The starting design is a 63-residue minibinder aimed at a MADS-box protein from Ranunculaceae, a member of a family of DNA-binding transcription factors. Every structure and every outcome on this page is computed; none has been measured, so whether any of these designs really binds is unknown.

Target sequence: MGRGKIEIKRIENPTNRQVTYSKRRAGILKKAKELNVLCDAQVALIMFSTTDKLTDFVSPNTTMKKTFDMYQQASGTNLWNSHYEKMQEALKKQKETNRKLRKEIGQRVGGEDLSDLSFEELCGLEQHLESSVKIVAQRKFTQITTQTETSKKKIKSLEEMHNNLLHEYKDLRKNMH

Starting design: SLKIVIIVIKESDDPDFEKKVLPILDDVVEILLSDPDPDVDIDIDIDDSDGIQAFKVKILVEN

Predicted starting complex, target first:
């Protein structure tokens, strides 16, 4: 009778690793096969890439359709209602997170929604903004300094070229004597 | 976006089925999250109607 939802704790990767789609596909296929063998389970996998390339897998001695039909039987009489409700809840959570992030961005960039902040929160926001301005200003000055040093090196190079040409011209005039 | 659906249906009366499945699903999640990204949405549904236990794992990775 009871239905349970188990949330798998996300595994945060503490390093900057990049995993291509091909490696992800191969790894997920391997895990699907492990589920079939190690857990004595009937498994179906459907995977679409960002370019809509399809990868699928189904346990031996069954079909994708049979596996989906068995899941619908196991999930009860109305799979669509439960699935729809979970999709709507996930969408609602994402919309709320998006709204909160947009509000924070608006407060930091455009001065919006400040009436919701306490005095202490406004002081903290002010300090954060001052720090951000200093960071941007420092990077701007570094860029200007780099451009100035590059220009100085170019001017020096042109001055050396000019002096070398003058020296060659003076030598030519002396050899005319 | 990357879309993945995995359906796992219990075929035996192993009382440790969930304990065996969950670590492997954790490995699937780890493969998908090379860098933690708040745009990843993972939904796992466990149905145990009439003594049949099944997992449906739906994963959506958005950029």
């Amino acid at each position: 009778m009871g239905r349970g939802k188990i949330e798998i704790k996300r595994i945060e990767n503490p390093t900057n690793r990049q995993v291509t789609y091909s490696k992800r596909r191969a790894g997920i296929l391997k895990k699907a096969k492990e589920l079939n063998v190690l857990c004595d389970a009937q498994v179906a996998l459907i995977m679409f890439s960002t370019t809509d390339k399809l990868t699928d897998f189904v346990s031996p001695n069954t079909t994708m359709k049979k596996t989906f039909d068995m899941y619908q039987q196991a999930s009860g009489t109305n799979l669509w209602n439960s699935h729809y409700e979970k999709m709507q809840e996930a969408l609602k959570k994402q919309k709320e997170t998006n709204r909160k992030l947009r509000k924070e961005i608006g407060q930091r960039v455009g001065g919006e929604d400040l009436s919701d902040l306490s005095f202490e929160e406004l002081c903290g926001l002010e300090q954060h903004l001052e720090s951000s301005v200093k960071i941007v200003a420092q990077r701007k000055f570094t860029q200007i300094t780099t451009q100035t040093e590059t220009s100085k090196k170019k001017i020096k190079s042109l001055e050396e070229m000019h002096n070398n040409l003058l020296h060659e011209y003076k030598d030519l005039r002396k050899n005319m004597h | 976006s990357l879309k993945i659906v995995i359906i796992v249906i219990k075929e035996s009366d192993d009382p440790d089925f969930e304990k065996k499945v969950l670590p492997i699903l954790d490995d699937v999640v780890e493969i998908l999250l090379s860098d933690p990204d708040p745009d990843v949405d993972i939904d796992i549904d466990i149905d145990d109607s009439d003594g049949i236990q099944a997992f449906k794992v739906k994963i959506l990775v958005e950029n």

In the model, the binder's first strand (Leu2 to Ile9) lies along a target strand. The backbones of Lys3, Val5, Ile7 and Ile9 hydrogen-bond with target Phe48, Ile46, Ala44 and Gln42, while Leu2, Ile4 and Ile6 rest on Tyr21, Met47 and Leu45. Ile7 and Ile9 also reach a target helix at Thr67, Phe68, Met70 and Tyr71. The binder's helix crosses a second target helix: Val21, Ile24, Val28, Ile31 and Leu32 cover a stretch from Arg24 to Cys39, and Asp27 forms a salt bridge with Lys31. The two later strands touch the target around Tyr71, Ala74 and Ser75, with Asp47 also close to Arg3.

Each candidate below is made from the running best, which at first is this design.

## Candidate 1: L2S

Introduce L2S and what you get is a large predicted decline in binding. Leu2 sits at the start of the first strand, where its side chain rests against target Tyr21. With serine the model no longer settles on a placement, so no new contacts can be read. A likely reason is that serine is too small and polar to replace leucine's greasy contact. The running best stays as it is.

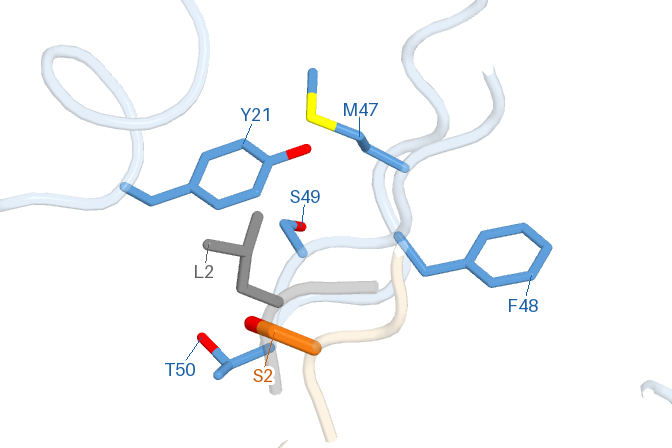
L2S at the start of the first strand, with the old side chain in gray, the new one in orange and target residues, including Tyr21, Met47 and Phe48, in blue. Throughout, dashed lines are the polar contacts of just the one model drawn; the text counts only contacts that most of the models share.

## Candidate 2: L2F

Once L2F is made, the interaction with the target is predicted to be undermined, though less severely than with serine. The same leucine contact with target Tyr21 is at stake, and again the binder has no reliable placement. Phenylalanine keeps the greasy character, so the inference here is about size: the ring may be too bulky for this spot. The mutation is not kept.

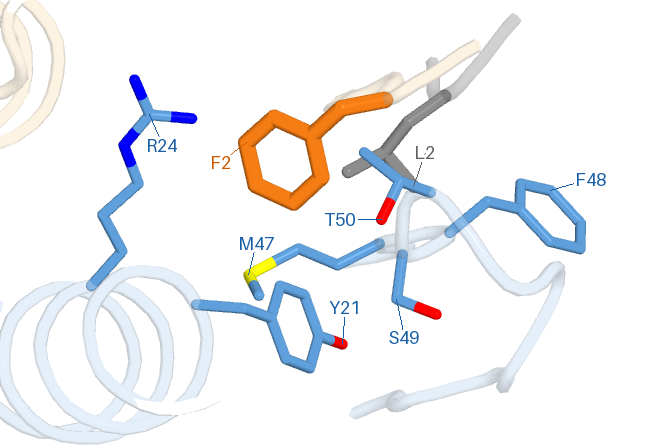
L2F beside target Tyr21, Arg24, Met47 and Phe48.

## Candidate 3: V5L

Once V5L is in the sequence, affinity is predicted to be higher. Residue 5 is in the middle of the first strand, and in the running best it contributes a backbone hydrogen bond with target Ile46. Leucine keeps that bond and adds side-chain contact with target Phe68. The longer side chain probably helps by putting more nonpolar surface against that ring. V5L is carried forward, and the design containing it becomes the running best.

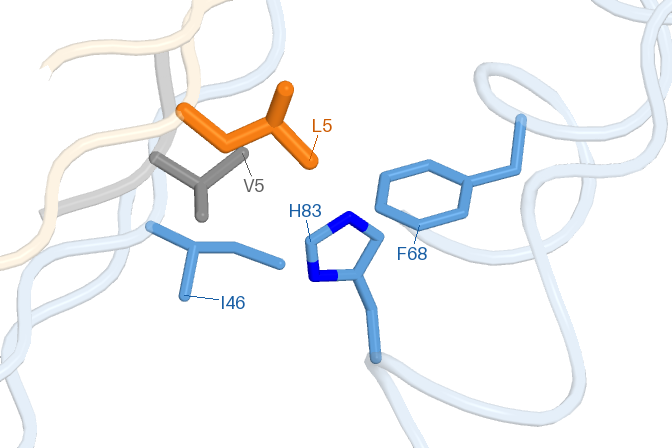
V5L in the first strand, near target Ile46, Phe68 and His83.

## Candidate 4: D27P

In the model, D27P renders the binder far less sticky toward the target. Asp27 lies midway along the binder's helix, where it rests on target Lys31 and forms a salt bridge with it. With proline the predicted placement falls apart. Proline has no charge to offer the lysine and tends to break helices, so either effect could account for the loss. The running best is unchanged.

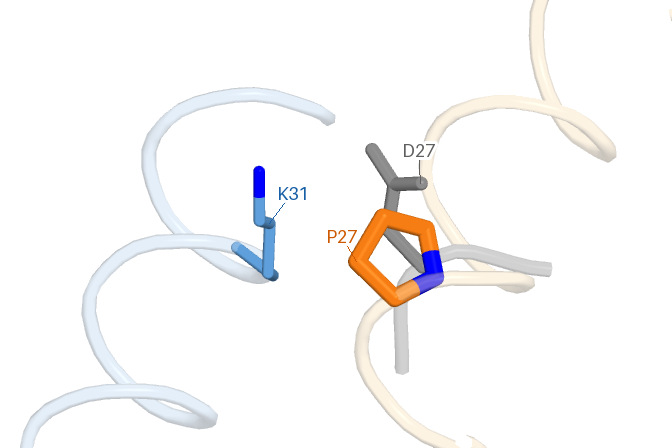
D27P on the binder's helix, facing target Lys31.

## Candidate 5: I44M

As a result of I44M, a large share of the predicted affinity toward the target is lost. Ile44 opens the second strand and makes only slight contact with target Ile6. Methionine instead lies against target Tyr84, and the whole binder shifts. The shift also separates binder Glu11 from target Asp40, a pair of like charges, yet this apparent relief brings no gain. The contacts alone do not explain so large a drop. The mutation is dropped.

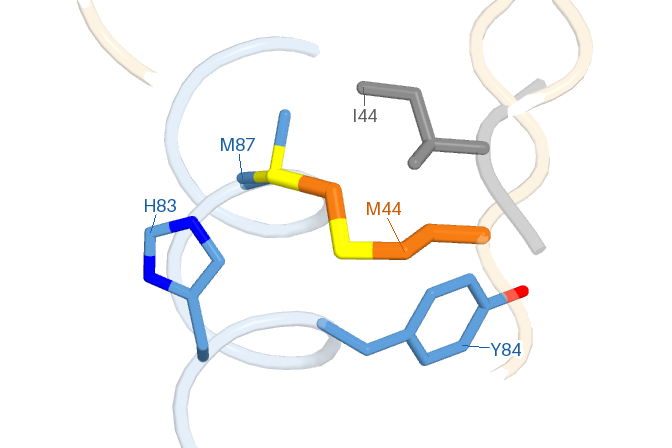
I44M in the second strand, near target His83, Tyr84 and Met87, with the old binder laid onto the new pose.

## Candidate 6: I24F

Introduce I24F and what you get is a predicted decline in binding. Ile24 sits on the helix face that meets target Lys31, Glu34 and Leu35. Phenylalanine still touches Lys31 and Leu35 and picks up Ala32, but loses Glu34. The binder shifts, and its Val21 lets go of target Leu35 and Cys39, while new contacts from Val8 to Leu35 and Lys20 to Cys39 do not make up for it. The larger ring may simply not fit without disturbing its neighbors. Isoleucine stays.

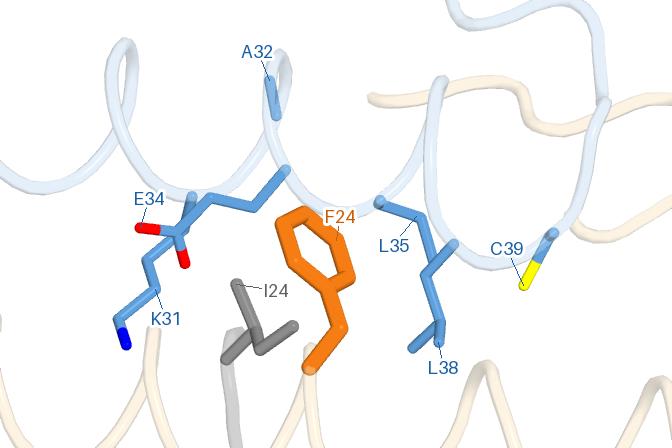
I24F on the binder's helix, among target Lys31, Ala32, Glu34 and Leu35.

## Candidate 7: I31W

Once I31W is made, the interaction with the target is predicted to be undermined. Ile31, near the end of the helix, covers target Arg24, Gly27 and Ile28. Tryptophan keeps all three and adds Lys23. Elsewhere, Lys20 gains contact with target Cys39 and Asp41 gains a salt bridge with Arg10, but Asp27 no longer rests on Lys31. More contacts do not mean a better design here; the inference is that so large a side chain costs the helix some of its fit. The mutation is not kept.

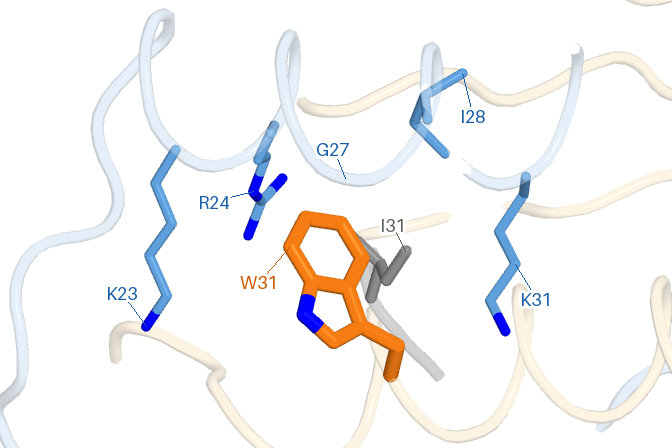
I31W near the end of the binder's helix, over target Lys23, Arg24, Gly27 and Ile28.

## Candidate 8: I9F

Once I9F is in the sequence, affinity is predicted to be much lower. Ile9 ends the first strand. Its backbone hydrogen-bonds with target Gln42 and its side chain sits against Thr67, Met70 and Tyr71. With phenylalanine the model finds no dependable placement. Since both side chains are nonpolar, the extra bulk of the ring is the likelier problem. The running best keeps its isoleucine.

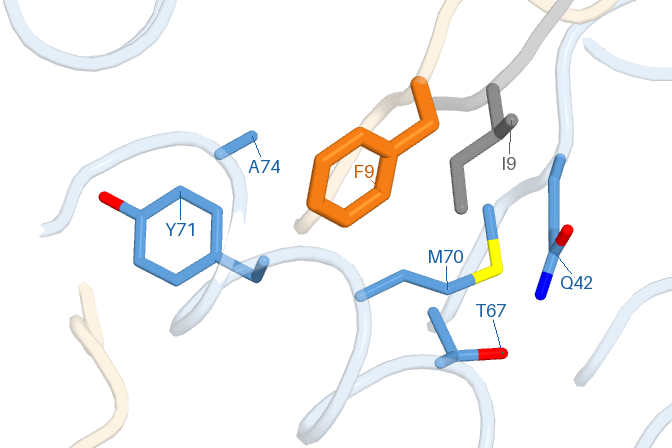
I9F at the end of the first strand, near target Gln42, Thr67, Met70 and Tyr71.

## Candidate 9: I6D/D43V

In the model, I6D/D43V renders the binder far less sticky toward the target. Ile6, in the first strand, rests on target Leu45, whereas Asp43, at the second strand, has no steady contact with the target. After the change neither residue can be placed with confidence. A charged aspartate against leucine is a plausible cause, but the two mutations are made together and their effects cannot be separated. Neither is carried forward.

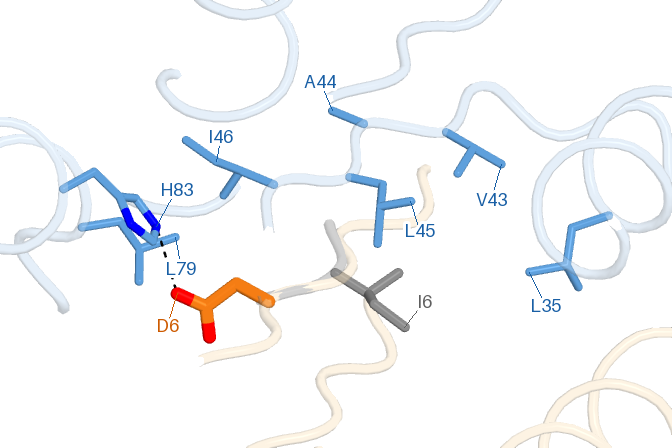
I6D, from the double mutation, among target Leu35, Val43, Leu45 and Ile46.

## Candidate 10: E30D

As a result of E30D, predicted affinity toward the target is gained. Residue 30 is on the helix but has no steady contact with the target, either as glutamate or as aspartate, which carries the same charge on a shorter side chain. The visible changes are elsewhere: Leu2 now also meets target Met47, and Pro38 meets Asn13. Nothing in the contacts shows how residue 30 would bring this about, so the gain remains unexplained. E30D joins V5L in the running best.

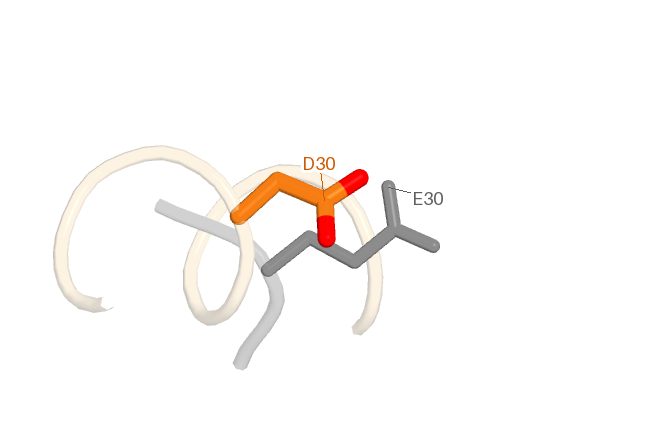
E30D on the binder's helix, where no target residue is close enough to be drawn.

## Candidate 11: S34N/D35S

Introduce S34N/D35S and what you get is a large predicted decline in binding. These residues sit where the helix gives way to a loop. Ser34 only grazes the target, near Arg17 and Val19, and asparagine does much the same. Asp35 forms a salt bridge with target Arg24, which serine replaces with a hydrogen bond. Contacts of Pro38 with Asn13, Ile44 with Ile6 and Asp47 with Arg3 also disappear. Losing the negative charge opposite Arg24 may contribute, though the pair was not tested separately. The running best stands.

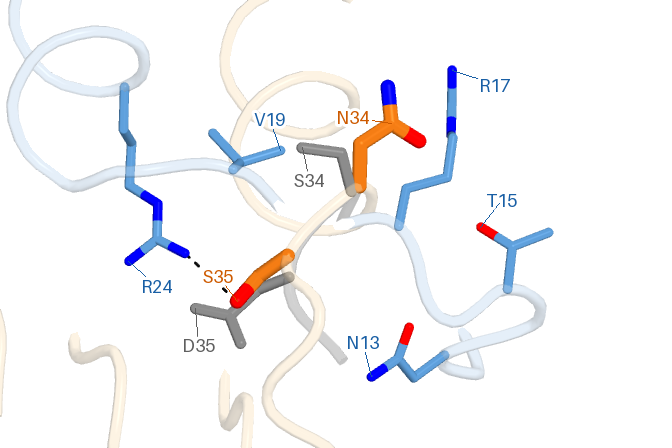
S34N/D35S at the end of the binder's helix, near target Asn13, Arg17, Val19 and Arg24.

## Candidate 12: I4S

Once I4S is made, the interaction with the target is predicted to be badly undermined. Ile4, in the first strand, rests on target Met47. Serine loses that contact and is left with a backbone hydrogen bond with Phe48 as the binder shifts. Leu5 gives up both its bond with Ile46 and its contact with Phe68, and Ile6 leaves Leu45. New contacts at Ser49 and Thr50 do not compensate. A small polar side chain probably cannot hold this greasy position. Isoleucine is retained.

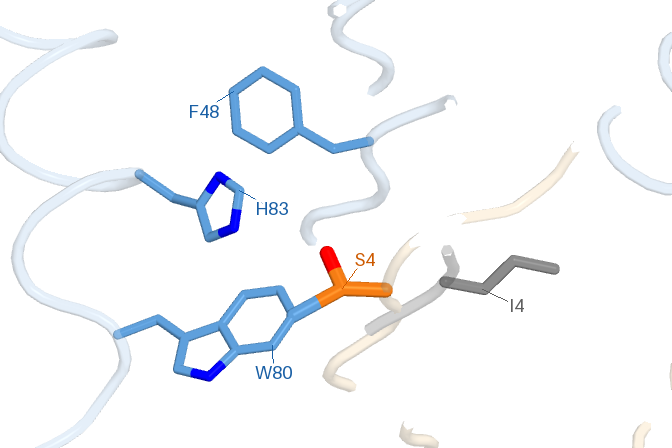
I4S in the first strand, near target Phe48, Trp80 and His83, with the old binder laid onto the new pose.

## Candidate 13: L5A/V8S

Once L5A/V8S is in the sequence, affinity is predicted to be much lower. Leu5 bonds through its backbone with target Ile46 and covers Phe68; Val8 lies against Leu35 and Val43. Afterwards Ala5 pairs with Gln42 and Ala44 instead and touches Val43, while Ser8 only brushes Ile46 and His83. The strand has moved along its partner. Both changes remove nonpolar surface, which fits the loss, but they cannot be told apart. Neither is kept.

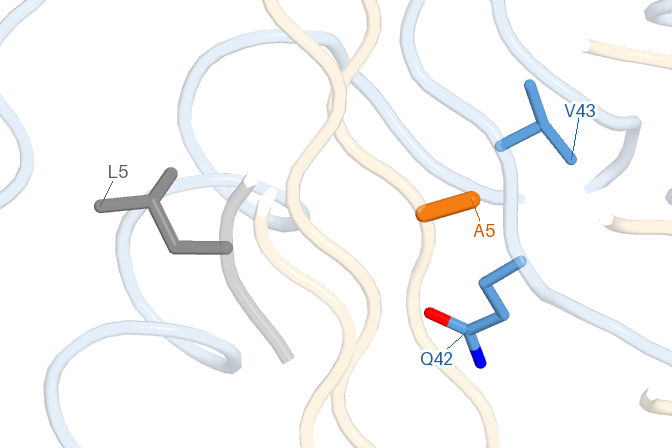
L5A, from the double mutation, near target Gln42 and Val43, with the old binder laid onto the new pose.

## Candidate 14: P38Y

In the model, P38Y renders the binder less sticky toward the target. Pro38 is in the loop after the helix, touching target Glu12 and Asn13. Tyrosine leaves both and only grazes Arg24. Meanwhile Ser12 reaches target Asp40, Ser34 reaches Val19 and Asp47 rests on Tyr71. With contacts both lost and gained, the cause of the decline is unclear. Proline stays for now.

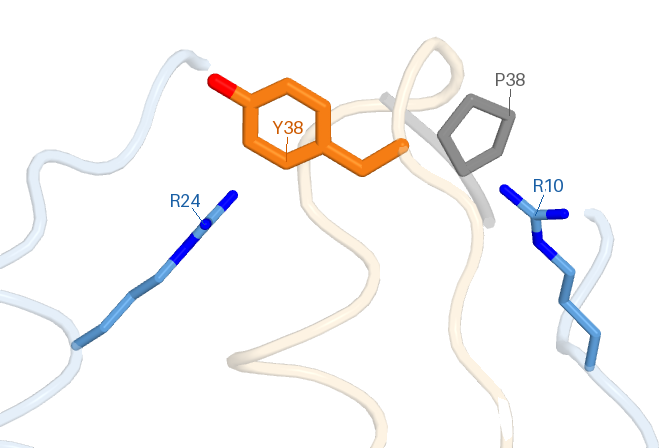
P38Y in the loop after the helix, near target Arg10 and Arg24, with the old binder laid onto the new pose.

## Candidate 15: P38V/D47V

As a result of P38V/D47V, predicted affinity toward the target is gained. Val38, like tyrosine before it, gives up Glu12 and Asn13 and barely meets Arg24. In the second strand, Asp47 has a salt bridge with target Arg3 and a hydrogen bond to Tyr71; Val47 trades these for nonpolar contact with Tyr71 and Ala74, while still touching Ser75. That exchange may suit this greasy patch, but the mutations were not tried singly, so neither can claim the gain. Both enter the running best.

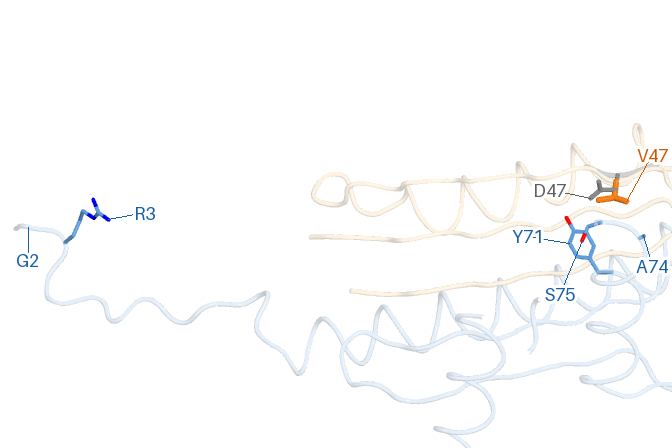
D47V, from the double mutation, near target Arg3, Tyr71, Ala74 and Ser75.

## Candidate 16: I52V

Introduce I52V and what you get is no real shift in predicted binding. Ile52, in the third strand, rests on target Ala74, and valine does the same, although the binder moves somewhat. The two side chains are both nonpolar and close in size, which fits the even result. The running best keeps isoleucine.

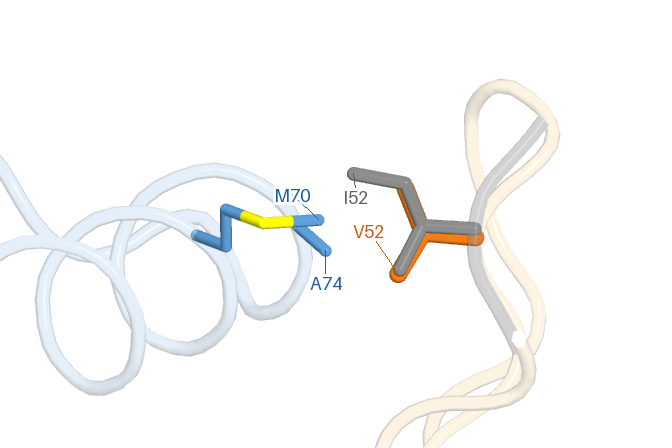
I52V in the third strand, near target Met70 and Ala74.

## The best design

The overall best is the starting design with V5L/E30D/P38V/D47V, and it is predicted to be far better than the start.

Final design: SLKILIIVIKESDDPDFEKKVLPILDDVVDILLSDPDVDVDIDIDIVDSDGIQAFKVKILVEN

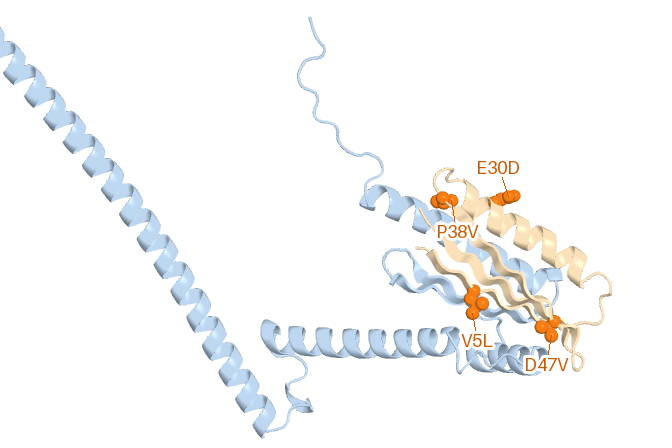
The whole final complex, with the target in pale blue, the binder in pale orange and the side chains that differ from the start as orange spheres.

## What this target wants from a binder

The predictions favor a nonpolar first strand that pairs with the target strand from Gln42 to Phe48. Leucine at 2 and isoleucine at 4 and 9 outdo every replacement tried, and leucine at 5 beats valine by reaching Phe68. Serine at 2 or 4 is best avoided. Aspartate at 6, and the smaller or more polar side chains at 5 and 8, look unfavorable too, but only from paired changes.

On the helix, isoleucine at 24 and 31 is favored over larger aromatics, just as leucine at 2 and isoleucine at 9 are favored over phenylalanine. Aspartate at 27 suits Lys31, and proline there does not. Aspartate at 35 probably helps opposite Arg24, though it was changed only alongside residue 34. Aspartate is preferred to glutamate at 30 for reasons the contacts do not reveal.

Around Tyr71 and Ala74, valine at 47 looks suitable, with the caveat that it arrived together with valine at 38. Tyrosine at 38 and methionine at 44 are disfavored, while 52 accepts isoleucine or valine equally well. Overall, the predictions favor medium-sized nonpolar side chains along the strand and the helix face, and negative charge where the target offers Lys31 and, less certainly, Arg24.